Designing an antibody Fv against a DUF2442 protein

The target was a bacterial DUF2442 domain-containing protein: MILHVTDAKHLQDYQIWLKFNDDAEGVVDLSKELWGGMFEPLKDLSLFSQVKLDTELDTIVWPNGADLAPEFLHELLQQSQGTQHV

The starting Fv, with VH and VL each numbered sequentially: VH: QVQLVQSGAEVKKPGASVKVSCKASGYTKHRLVINWVRQATGQGLEWMGWINIKSGYKGYAQKFQGRVTMTRNTSISTAYMELSSLRSEDTAVYYCARENYLTGSSTLDYWGQGTTVTVSS VL: QSVLTQPPSVSAAPGQKVTISCSGSSSIGEDWRVSWYQQLPGTAPKLLIYDNKRASSGIPDRFSGSKSGTSATLGITGLQTGDEADYYCGTWVSSPNSEHVFGGGTKLTVL

A model of the two together, with the target as the first chain:
């Protein structure tokens, strides 16, 4: 199954609620993931809060063109829910 | 598979400019951010800046502010780096490298073959 | 003034283990993320390790990374003559400026 983000909502600070096409859903915290040239400006919450679902890319995007892979976001969700096991 | 193919070697005189291209092939619909890194013979890696091919957003290393211009052509997935007022110490191999899309961190996972720029009088 | 400091060279015999250090300045903090790059002679750099994990399954498991505080270490076991290369650590620094930085590089010689 190819993972898609199917719904997204900025909550507060660097937290985003996400839903995937495998019915997984929950909150991820991106505060530690804003590294790199495109992501550095997103530390400004006024820009970060403008995140939206892009149905062409099937993931979240920001106005500066930053996006994150659904697989990466899904892994972060699993880590926050304590389901990360070998 | 993403591949980065750079333009050919350049020989320039001091005071001239050089423009190096970096074409990405195998591109998907995900973001494509190209970093430029140079290396003089026998020296270390020196980061110059980055550009998002889709949005045109960019950031330059402070050392190159005022001499470097990074541009792109989105329709052909190509980034450009232009360095002006060339000096002999700008003689180096210039690499483009892609930021890793899948890790959420700014690591450089695919590198072009390099473009040798020689500045001599 | 280097943000990341590496020894200029290390050497060891085939089959042995070597480590390459990358020391961050105190301003780097403890939450920084390290990447390691291998540059074989005459070639472009290649990503080996990011955030202490091998970059791909094509990277031999004898390459490993670790980080403690502001210091990071690349480990190479079972040294082969083909491992002779320059090795760079790198990171993204948010303060005082938002820039990607590399260590000065370490030349590994396999004797």
């Amino acid at each position: 199954m190819i993972l898609h983000v199917t719904d997204a909502k900025h909550l507060q600070d660097y937290q985003i609620w996400l839903k995937f096409n495998d019915d997984a859903e929950g909150v991820v915290d991106l505060s530690k993931e804003l590294w790199g040239g495109m992501f550095e400006p997103l530390k400004d919450l006024s820009l970060f809060s403008q995140v939206k679902l892009d149905t062409e890319l099937d993931t979240i995007v920001w106005p500066n063109g930053a996006d994150l892979a659904p697989e990466f976001l899904h892994e972060l969700l699993q880590q926050s829910q304590g389901t990360q096991h070998v | 598979q993403v591949q980065l193919v750079q333009s050919g070697a350049e020989v320039k005189k001091p005071g001239a400019s050089v423009k190096v291209s970096c074409k990405a092939s195998g591109y998907t619909k995900h973001r494509l951010v190209i970093n430029w890194v140079r290396q003089a013979t026998g020296q270390g890696l020196e980061w110059m800046g980055w550009i998002n091919i889709k949005s045109g957003y960019k950031g330059y290393a402070q050392k190159f502010q005022g001499r470097v211009t990074m541009t792109r052509n989105t329709s052909i997935s190509t980034a450009y780096m232009e360095l002006s007022s060339l000096r002999s110490e700008d003689t180096a191999v210039y690499y483009c490298a892609r930021e890793n899309y899948l890790t959420g961190s700014s690591t450089l996972d695919y590198w072009g073959q390099g473009t040798t720029v020689t500045v001599s009088s | 003034q280097s943000v990341l400091t590496q020894p200029p060279s290390v050497s060891a015999a085939p089959g042995q283990k070597v480590t390459i250090s990358c020391s961050g300045s105190s301003s780097i903090g403890e939450d920084w993320r390290v990447s390691w790059y291998q540059q074989l002679p005459g070639t472009a750099p290649k990503l080996l390790i990011y955030d202490n994990k091998r970059a791909s399954s094509g990277i031999p498991d004898r390459f490993s990374g670790s980080k403690s505080g502001t210091s990071a270490t690349l480990g190479i076991t079972g040294l082969q003559t083909g491992d002779e290369a320059d090795y760079y650590c790198g990171t993204w620094v948010s303060s005082p400026n938002s820039e990607h930085v590399f260590g000065g590089g370490t030349k590994l010689t396999v004797l």

Every structure and binding effect described here was predicted by computer rather than measured.

Step 1. The change VH L108F replaced a CDR-H3 leucine that had no stable contact with the target. Predicted affinity came out about level, and the starting Fv remained the working design. The phenylalanine made no stable contact either, which probably explains why its extra bulk mattered little, although VH R31 picked up packing against target M38.

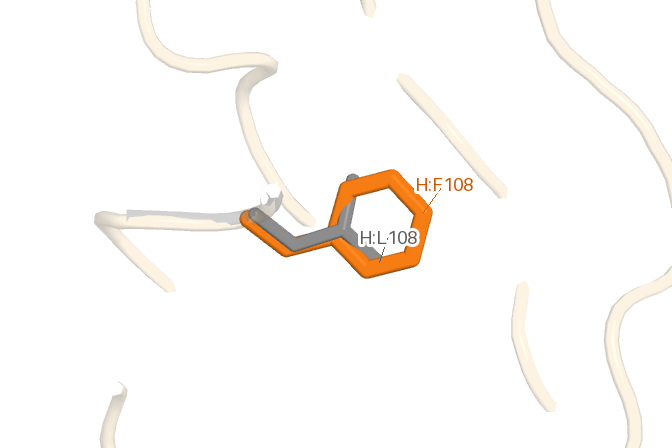
VH L108F, with the old binder overlaid on the new pose and no target residue near enough to draw; close-ups show old side chains in gray, new ones in orange and target residues in blue. In every panel, a dashed line is a polar contact in that particular model; the discussion ignores those that don't recur across predictions.

Step 2. VH Y101V shrank a CDR-H3 tyrosine that only grazed target D67 and A69. In the modelled complex this was a roughly affinity-neutral change, and it was not kept. The valine just brushed target A69, suggesting that the ring had contributed little in this version of the interface.

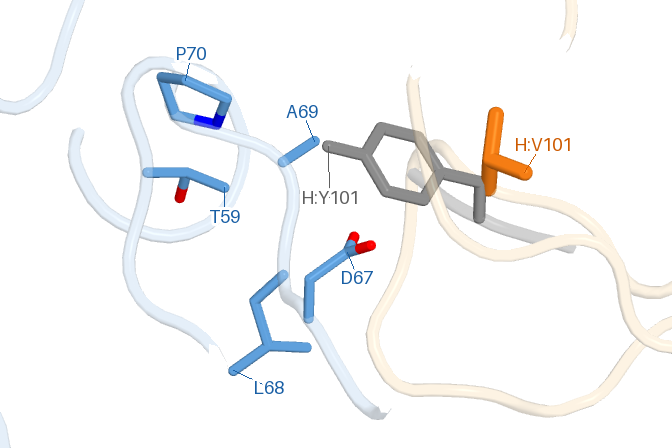
VH Y101V beside target T59, D67, L68, A69 and P70.

Step 3. VH T103I altered a CDR-H3 threonine in faint contact with target E33 and F72. Predicted binding improved, and the variant became the working design. The isoleucine had no lasting contact of its own, but VH H30 now rested against target L57, and VH S105 against target W35. The benefit may have been indirect, with the larger, nonpolar side chain shifting how the loop sat.

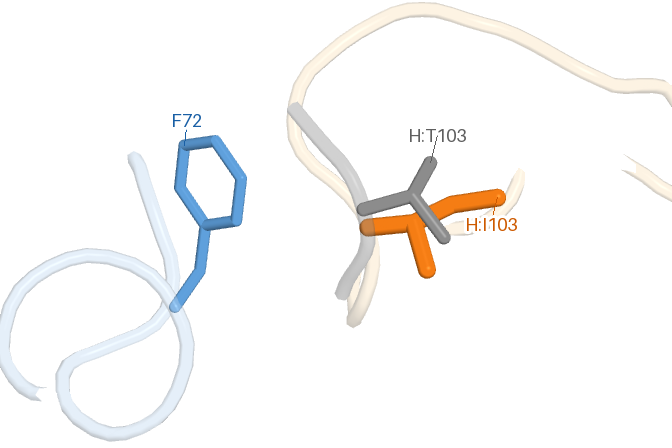
VH T103I near target F72.

Step 4. VL R33K replaced a CDR-L1 arginine that formed a salt bridge with target E33, hydrogen-bonded to the backbone of target K32 and lay against target W35. The variant was expected to bind far less tightly than the working design and was dropped. Lysine kept the backbone bond and the packing but lost the salt bridge, while VH K29 and H30 lost contacts around target E56 and L57. Positive charge alone seemed insufficient, perhaps because arginine's broad, flat tip can engage several partners at once.

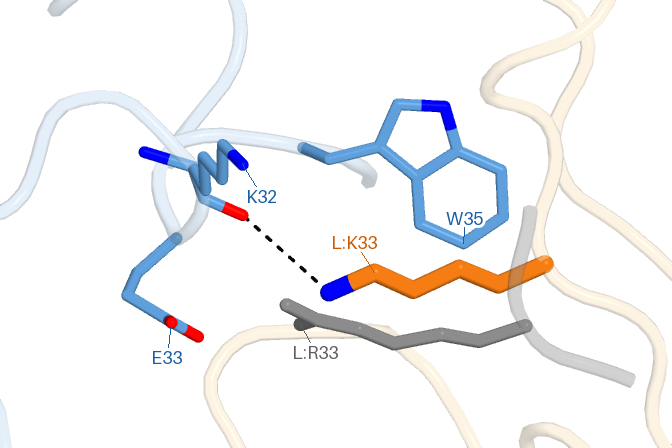
VL R33K with target K32, E33 and W35.

Step 5. VH R31H changed a CDR-H1 arginine that packed against target F39 and D67, holding the latter through a salt bridge and hydrogen bonds involving each partner's backbone. Predicted affinity went down, so the arginine stayed. Histidine touched target M38 and F39, but held target D67 only through its own backbone. It was probably too short, and too rarely charged, to pair with that aspartate as arginine had.

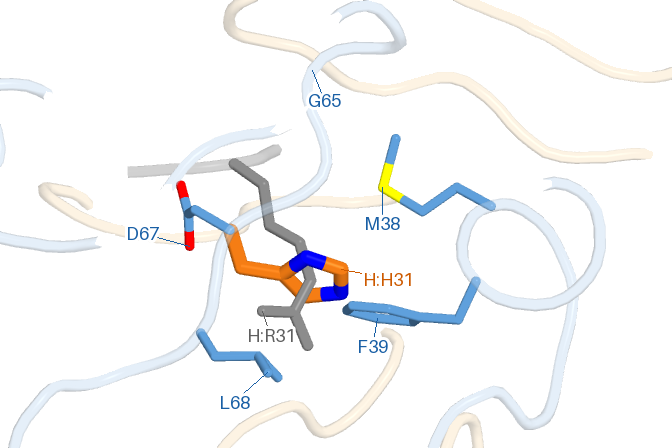
VH R31H among target M38, F39, G65, D67 and L68.

Step 6. VH N52R lengthened a CDR-H2 residue that sat against target M38 and hydrogen-bonded to the backbone of target N64. This was computed to be a strongly affinity-reducing change and was discarded. The complex could not be modelled reliably, leaving no new contacts to interpret. Crowding by the long side chain is one possible cause.

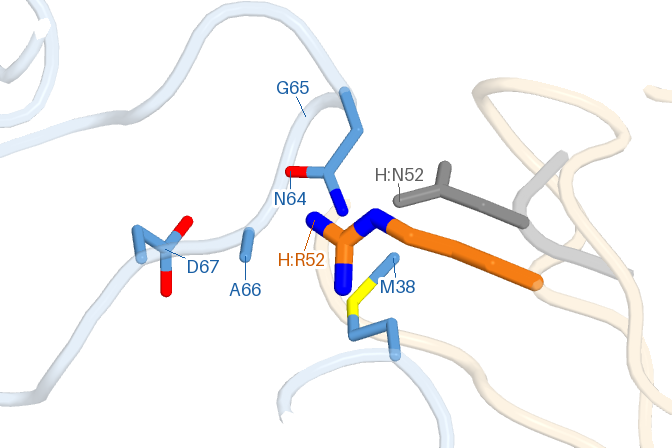
VH N52R with target M38, N64, G65, A66 and D67.

Step 7. VL S94Y put a ring in place of a CDR-L3 serine that hydrogen-bonded to target E40 and K43. Predicted binding was impaired, and the serine was retained. Tyrosine gave up those bonds to pack against target W35 and E40 and bond to the backbone of target G36, while VH H30 and S55 lost contacts. A small polar group apparently suited this charged patch better.

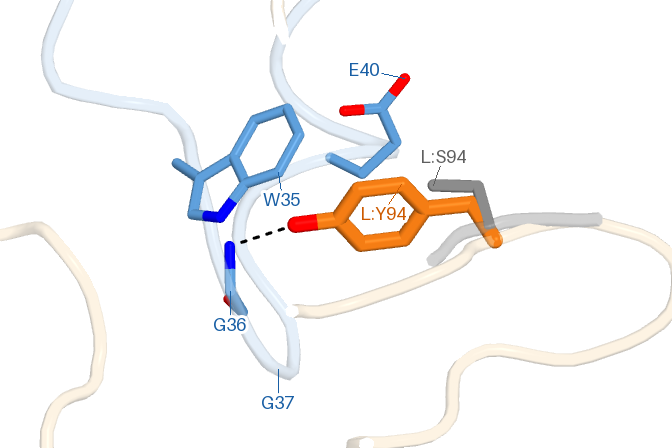
VL S94Y near target W35, G36, G37 and E40, with the old binder overlaid on the new pose.

Step 8. VH V33A and VH Y101V came together. The CDR-H1 valine touched target M38, and the tyrosine by now lay against target D67, L68 and A69. The variant was expected to bind less tightly than the working design and was set aside. Alanine had no stable contact, the new valine met target F39 and L68, and VH R31 lost packing. Y101V had been neutral in step 2, but the tyrosine was less engaged then, so either change could have been responsible.

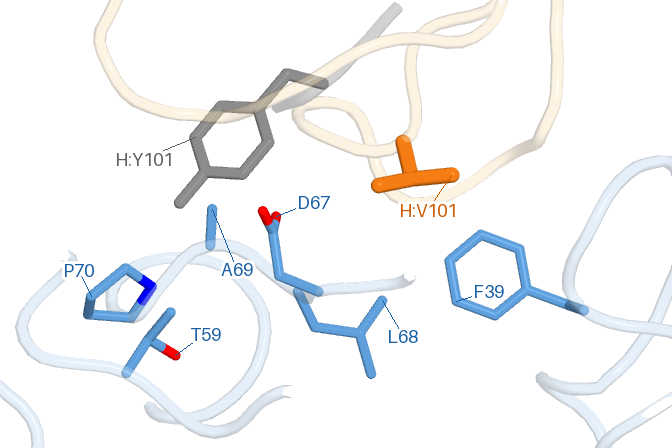
VH Y101V among target F39, D67, L68 and A69.

Step 9. VH R31K returned to the arginine that rested on target F39 and gripped target D67. Predicted affinity fell sharply, and the change was rejected. Lysine only skimmed target M38, F39 and D67, with neither the salt bridge nor the hydrogen bonds. Together with the histidine result, this suggested a need for arginine's particular reach and hydrogen-bonding geometry.

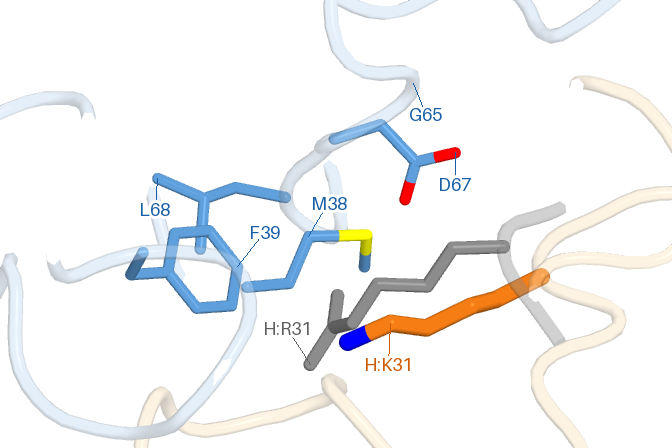
VH R31K with target M38, F39, G65, D67 and L68.

Step 10. VH H30Y was paired with VL W92Y. The CDR-H1 histidine touched target L57 and D67, and the CDR-L3 tryptophan covered target W35, G36 and G37. In the model the pair was strongly affinity-reducing, and neither change was kept. VH Y30 moved onto target T59, A69 and P70, while VL Y92 no longer reached target G37. Glycines leave backbone exposed for a broad ring to cover, so the smaller ring may have hurt, but the effects could not be separated.

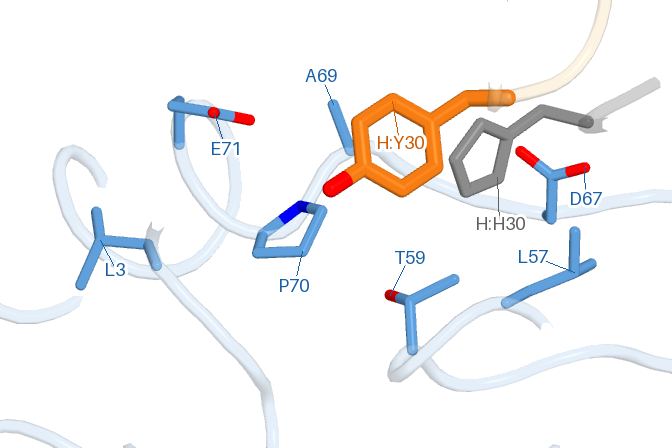
VH H30Y near target L57, T59, D67, A69 and P70.

Step 11. VH W50I and VH Y57T removed aromatic rings from CDR-H2, where the tryptophan lay over target G37 and M38 and the tyrosine against target N64. Computed binding was impaired, so both rings stayed. Isoleucine scarcely reached target G37, although threonine packed against target M38 and N64 and bonded to the latter's backbone. Lost aromatic surface, along with contacts lost by VH K29 and H30, plausibly outweighed the gains.

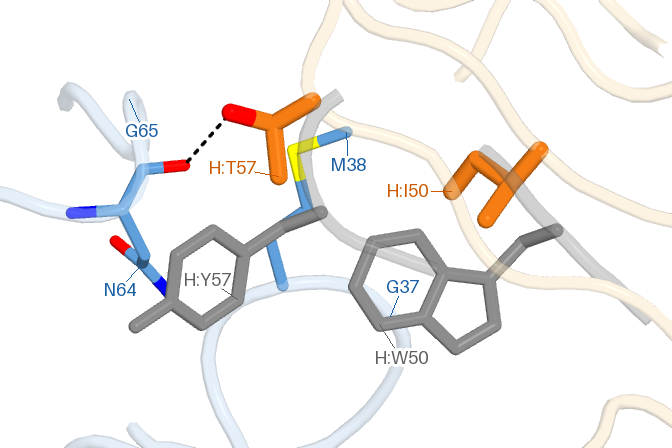
VH W50I and Y57T with target G37, M38, N64 and G65.

Step 12. VH H30Y and VH R31Y replaced the histidine on target L57 and D67 and the arginine on target F39 and D67. The variant was predicted to bind less tightly than the working design and was not adopted. The pose shifted, with VH Y30 contacting target L57, T59, A69 and P70. VH Y31 packed against target M38 and F39 and kept its backbone bond to target D67. The missing salt bridge fit the earlier results at this position, though it was not isolated as the cause.

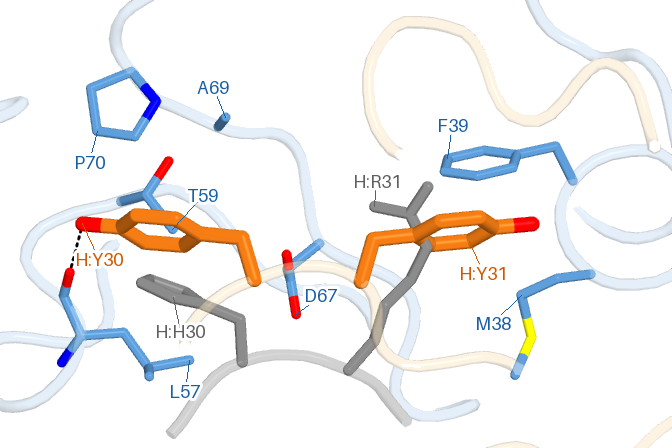
VH H30Y and R31Y among target M38, F39, L57, T59, D67, A69 and P70.

Step 13. VH S105W enlarged a CDR-H3 serine touching target W35, while VL W92H shrank the tryptophan spanning target W35, G36 and G37. Predicted affinity dropped steeply, and the working design stood. VH W105 still met target W35, but VL H92 did not, and VH H30, R31 and W50 each lost contact somewhere. Losing VL W92 was again a suspect, although the added bulk in CDR-H3 could also have disturbed the fit.

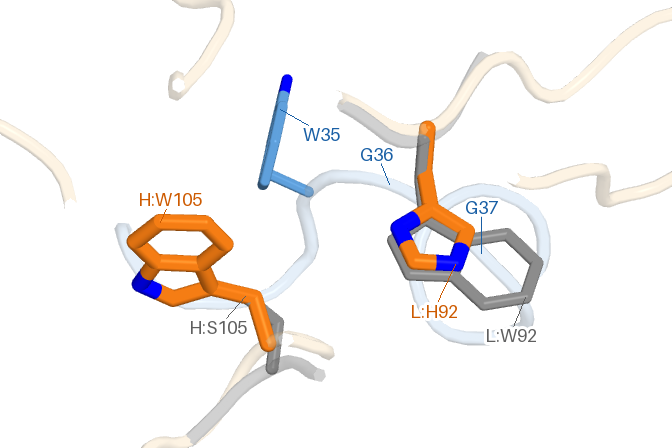
VL W92H and VH S105W beside target W35, G36 and G37, with the old binder overlaid on the new pose.

Step 14. VH N52D put a negative charge on the CDR-H2 position that touched target M38 and bonded to the backbone of target N64. It was modelled as an affinity-enhancing change and joined VH T103I in the working design. Aspartate kept the packing but lost the bond. Elsewhere, VH Y101 gained hydrogen bonds to target D67 and the backbone of target A69, and VL W92 bonded to target E40, while VH H30 and S55 lost contacts. Given the arginine result, this site probably favored a compact residue, but the local contacts did not explain aspartate's edge over asparagine.

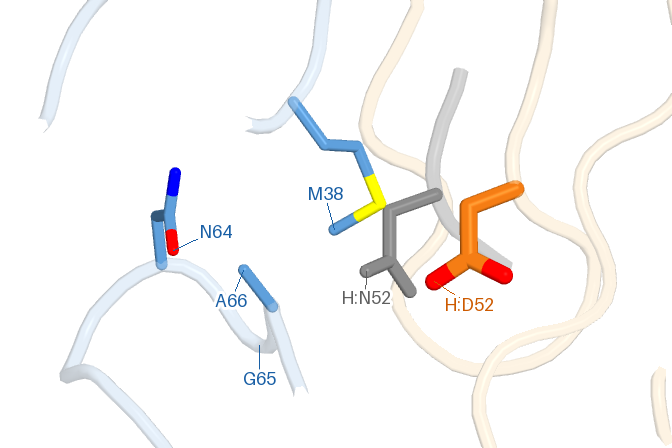
VH N52D with target M38, N64, G65 and A66.

Step 15. VL V93D changed a CDR-L3 valine in glancing contact with target E40. Predicted binding was essentially preserved, and the change was not carried forward. Aspartate made no lasting contact, and VL S94 lost its bond to target K43. The position seemed peripheral enough to tolerate a charge.

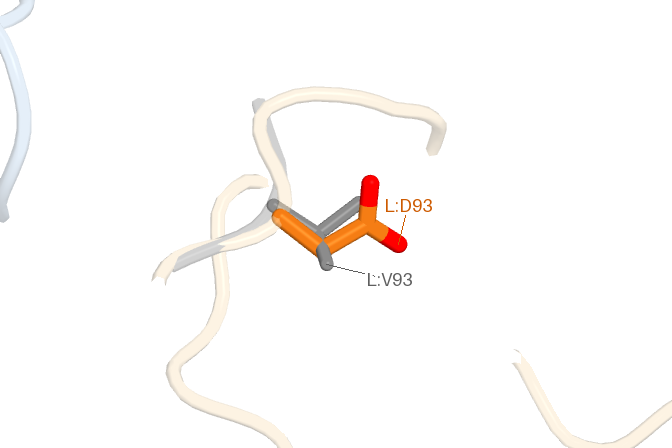
VL V93D, with no target residue near enough to draw.

Step 16. VH T107V swapped a hydroxyl for a methyl group at a CDR-H3 position with no stable target contact. The variant was expected to bind about as well as the working design, which stayed as it was. Valine did not engage the target either, and its similar shape probably left the loop undisturbed.

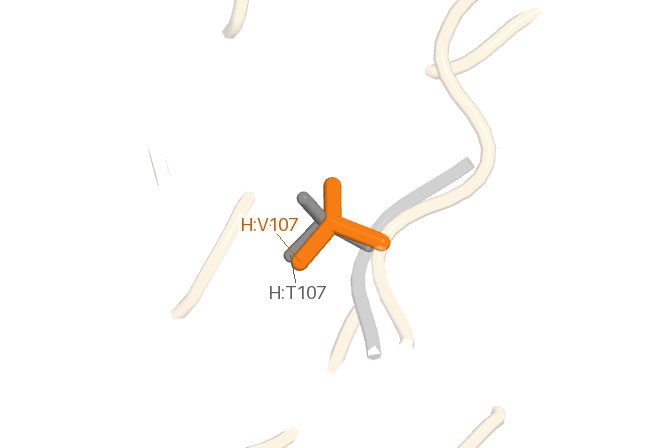
VH T107V, with no target residue within drawing range.

Step 17. VH N100G and VH L108F altered CDR-H3 residues that both lacked steady contact with the target. Predicted affinity went up, and both changes entered the working design. Neither new residue engaged the target, but VH S106 gained packing on target W35, VL S98 met target E40, and VL D31 formed a salt bridge with target K32. Losses included the salt bridge between VH R31 and target D67. Glycine may have let the loop settle differently. L108F alone had been neutral in the starting Fv, which hinted at the glycine or the combination without settling the matter.

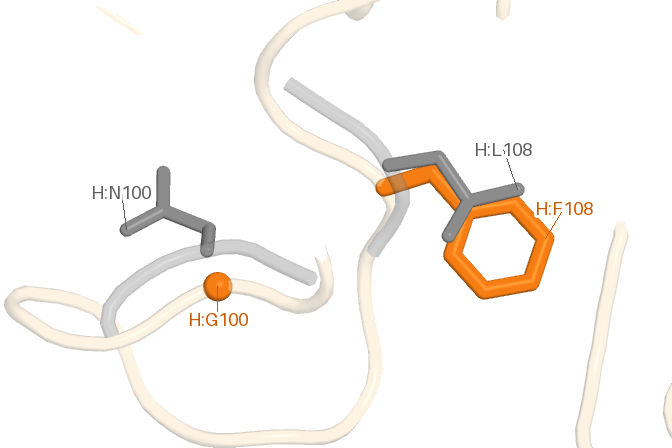
VH N100G and L108F, with no target residue close enough to show.

The best design overall carried VH N52D, N100G, T103I and L108F. Its interface was modelled with confidence, and it was predicted to bind far better than the starting Fv.

Its sequence: VH: QVQLVQSGAEVKKPGASVKVSCKASGYTKHRLVINWVRQATGQGLEWMGWIDIKSGYKGYAQKFQGRVTMTRNTSISTAYMELSSLRSEDTAVYYCAREGYLIGSSTFDYWGQGTTVTVSS VL: QSVLTQPPSVSAAPGQKVTISCSGSSSIGEDWRVSWYQQLPGTAPKLLIYDNKRASSGIPDRFSGSKSGTSATLGITGLQTGDEADYYCGTWVSSPNSEHVFGGGTKLTVL

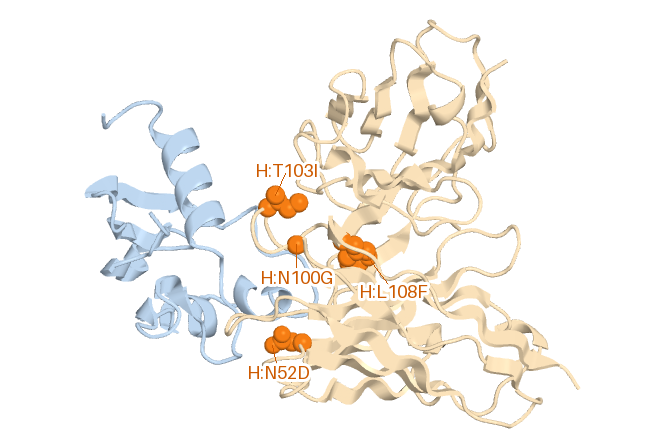
The whole final complex, with the target in pale blue, the binder in pale orange and the side chains that differ from the start as orange spheres.

For this target, the predictions favored broad aromatic rings over the loop from target W35 to M38, supplied by VL W92 and VH W50. Tyrosines covered a second stretch, with VH Y57 on target N64 and VH Y101 on target D67 to A69. The case for these rings rested on their contacts and on paired changes, so their individual worth remained uncertain. Single changes gave firmer support to arginine at VH 31, facing target F39 and D67, and at VL 33, facing target K32, E33 and W35. They also favored compact polar residues: aspartate at VH 52 beside target M38, and serine at VL 94 beside target K43.

The predictions argued against treating lysine as a substitute for either arginine, placing bulky residues at VH 52 or VL 94, and, more tentatively, trimming the tryptophans. They favored keeping those contacts while varying CDR-H3 positions that hardly touched the target, where isoleucine at VH 103, and glycine at VH 100 together with phenylalanine at VH 108, appeared to help neighboring residues fit.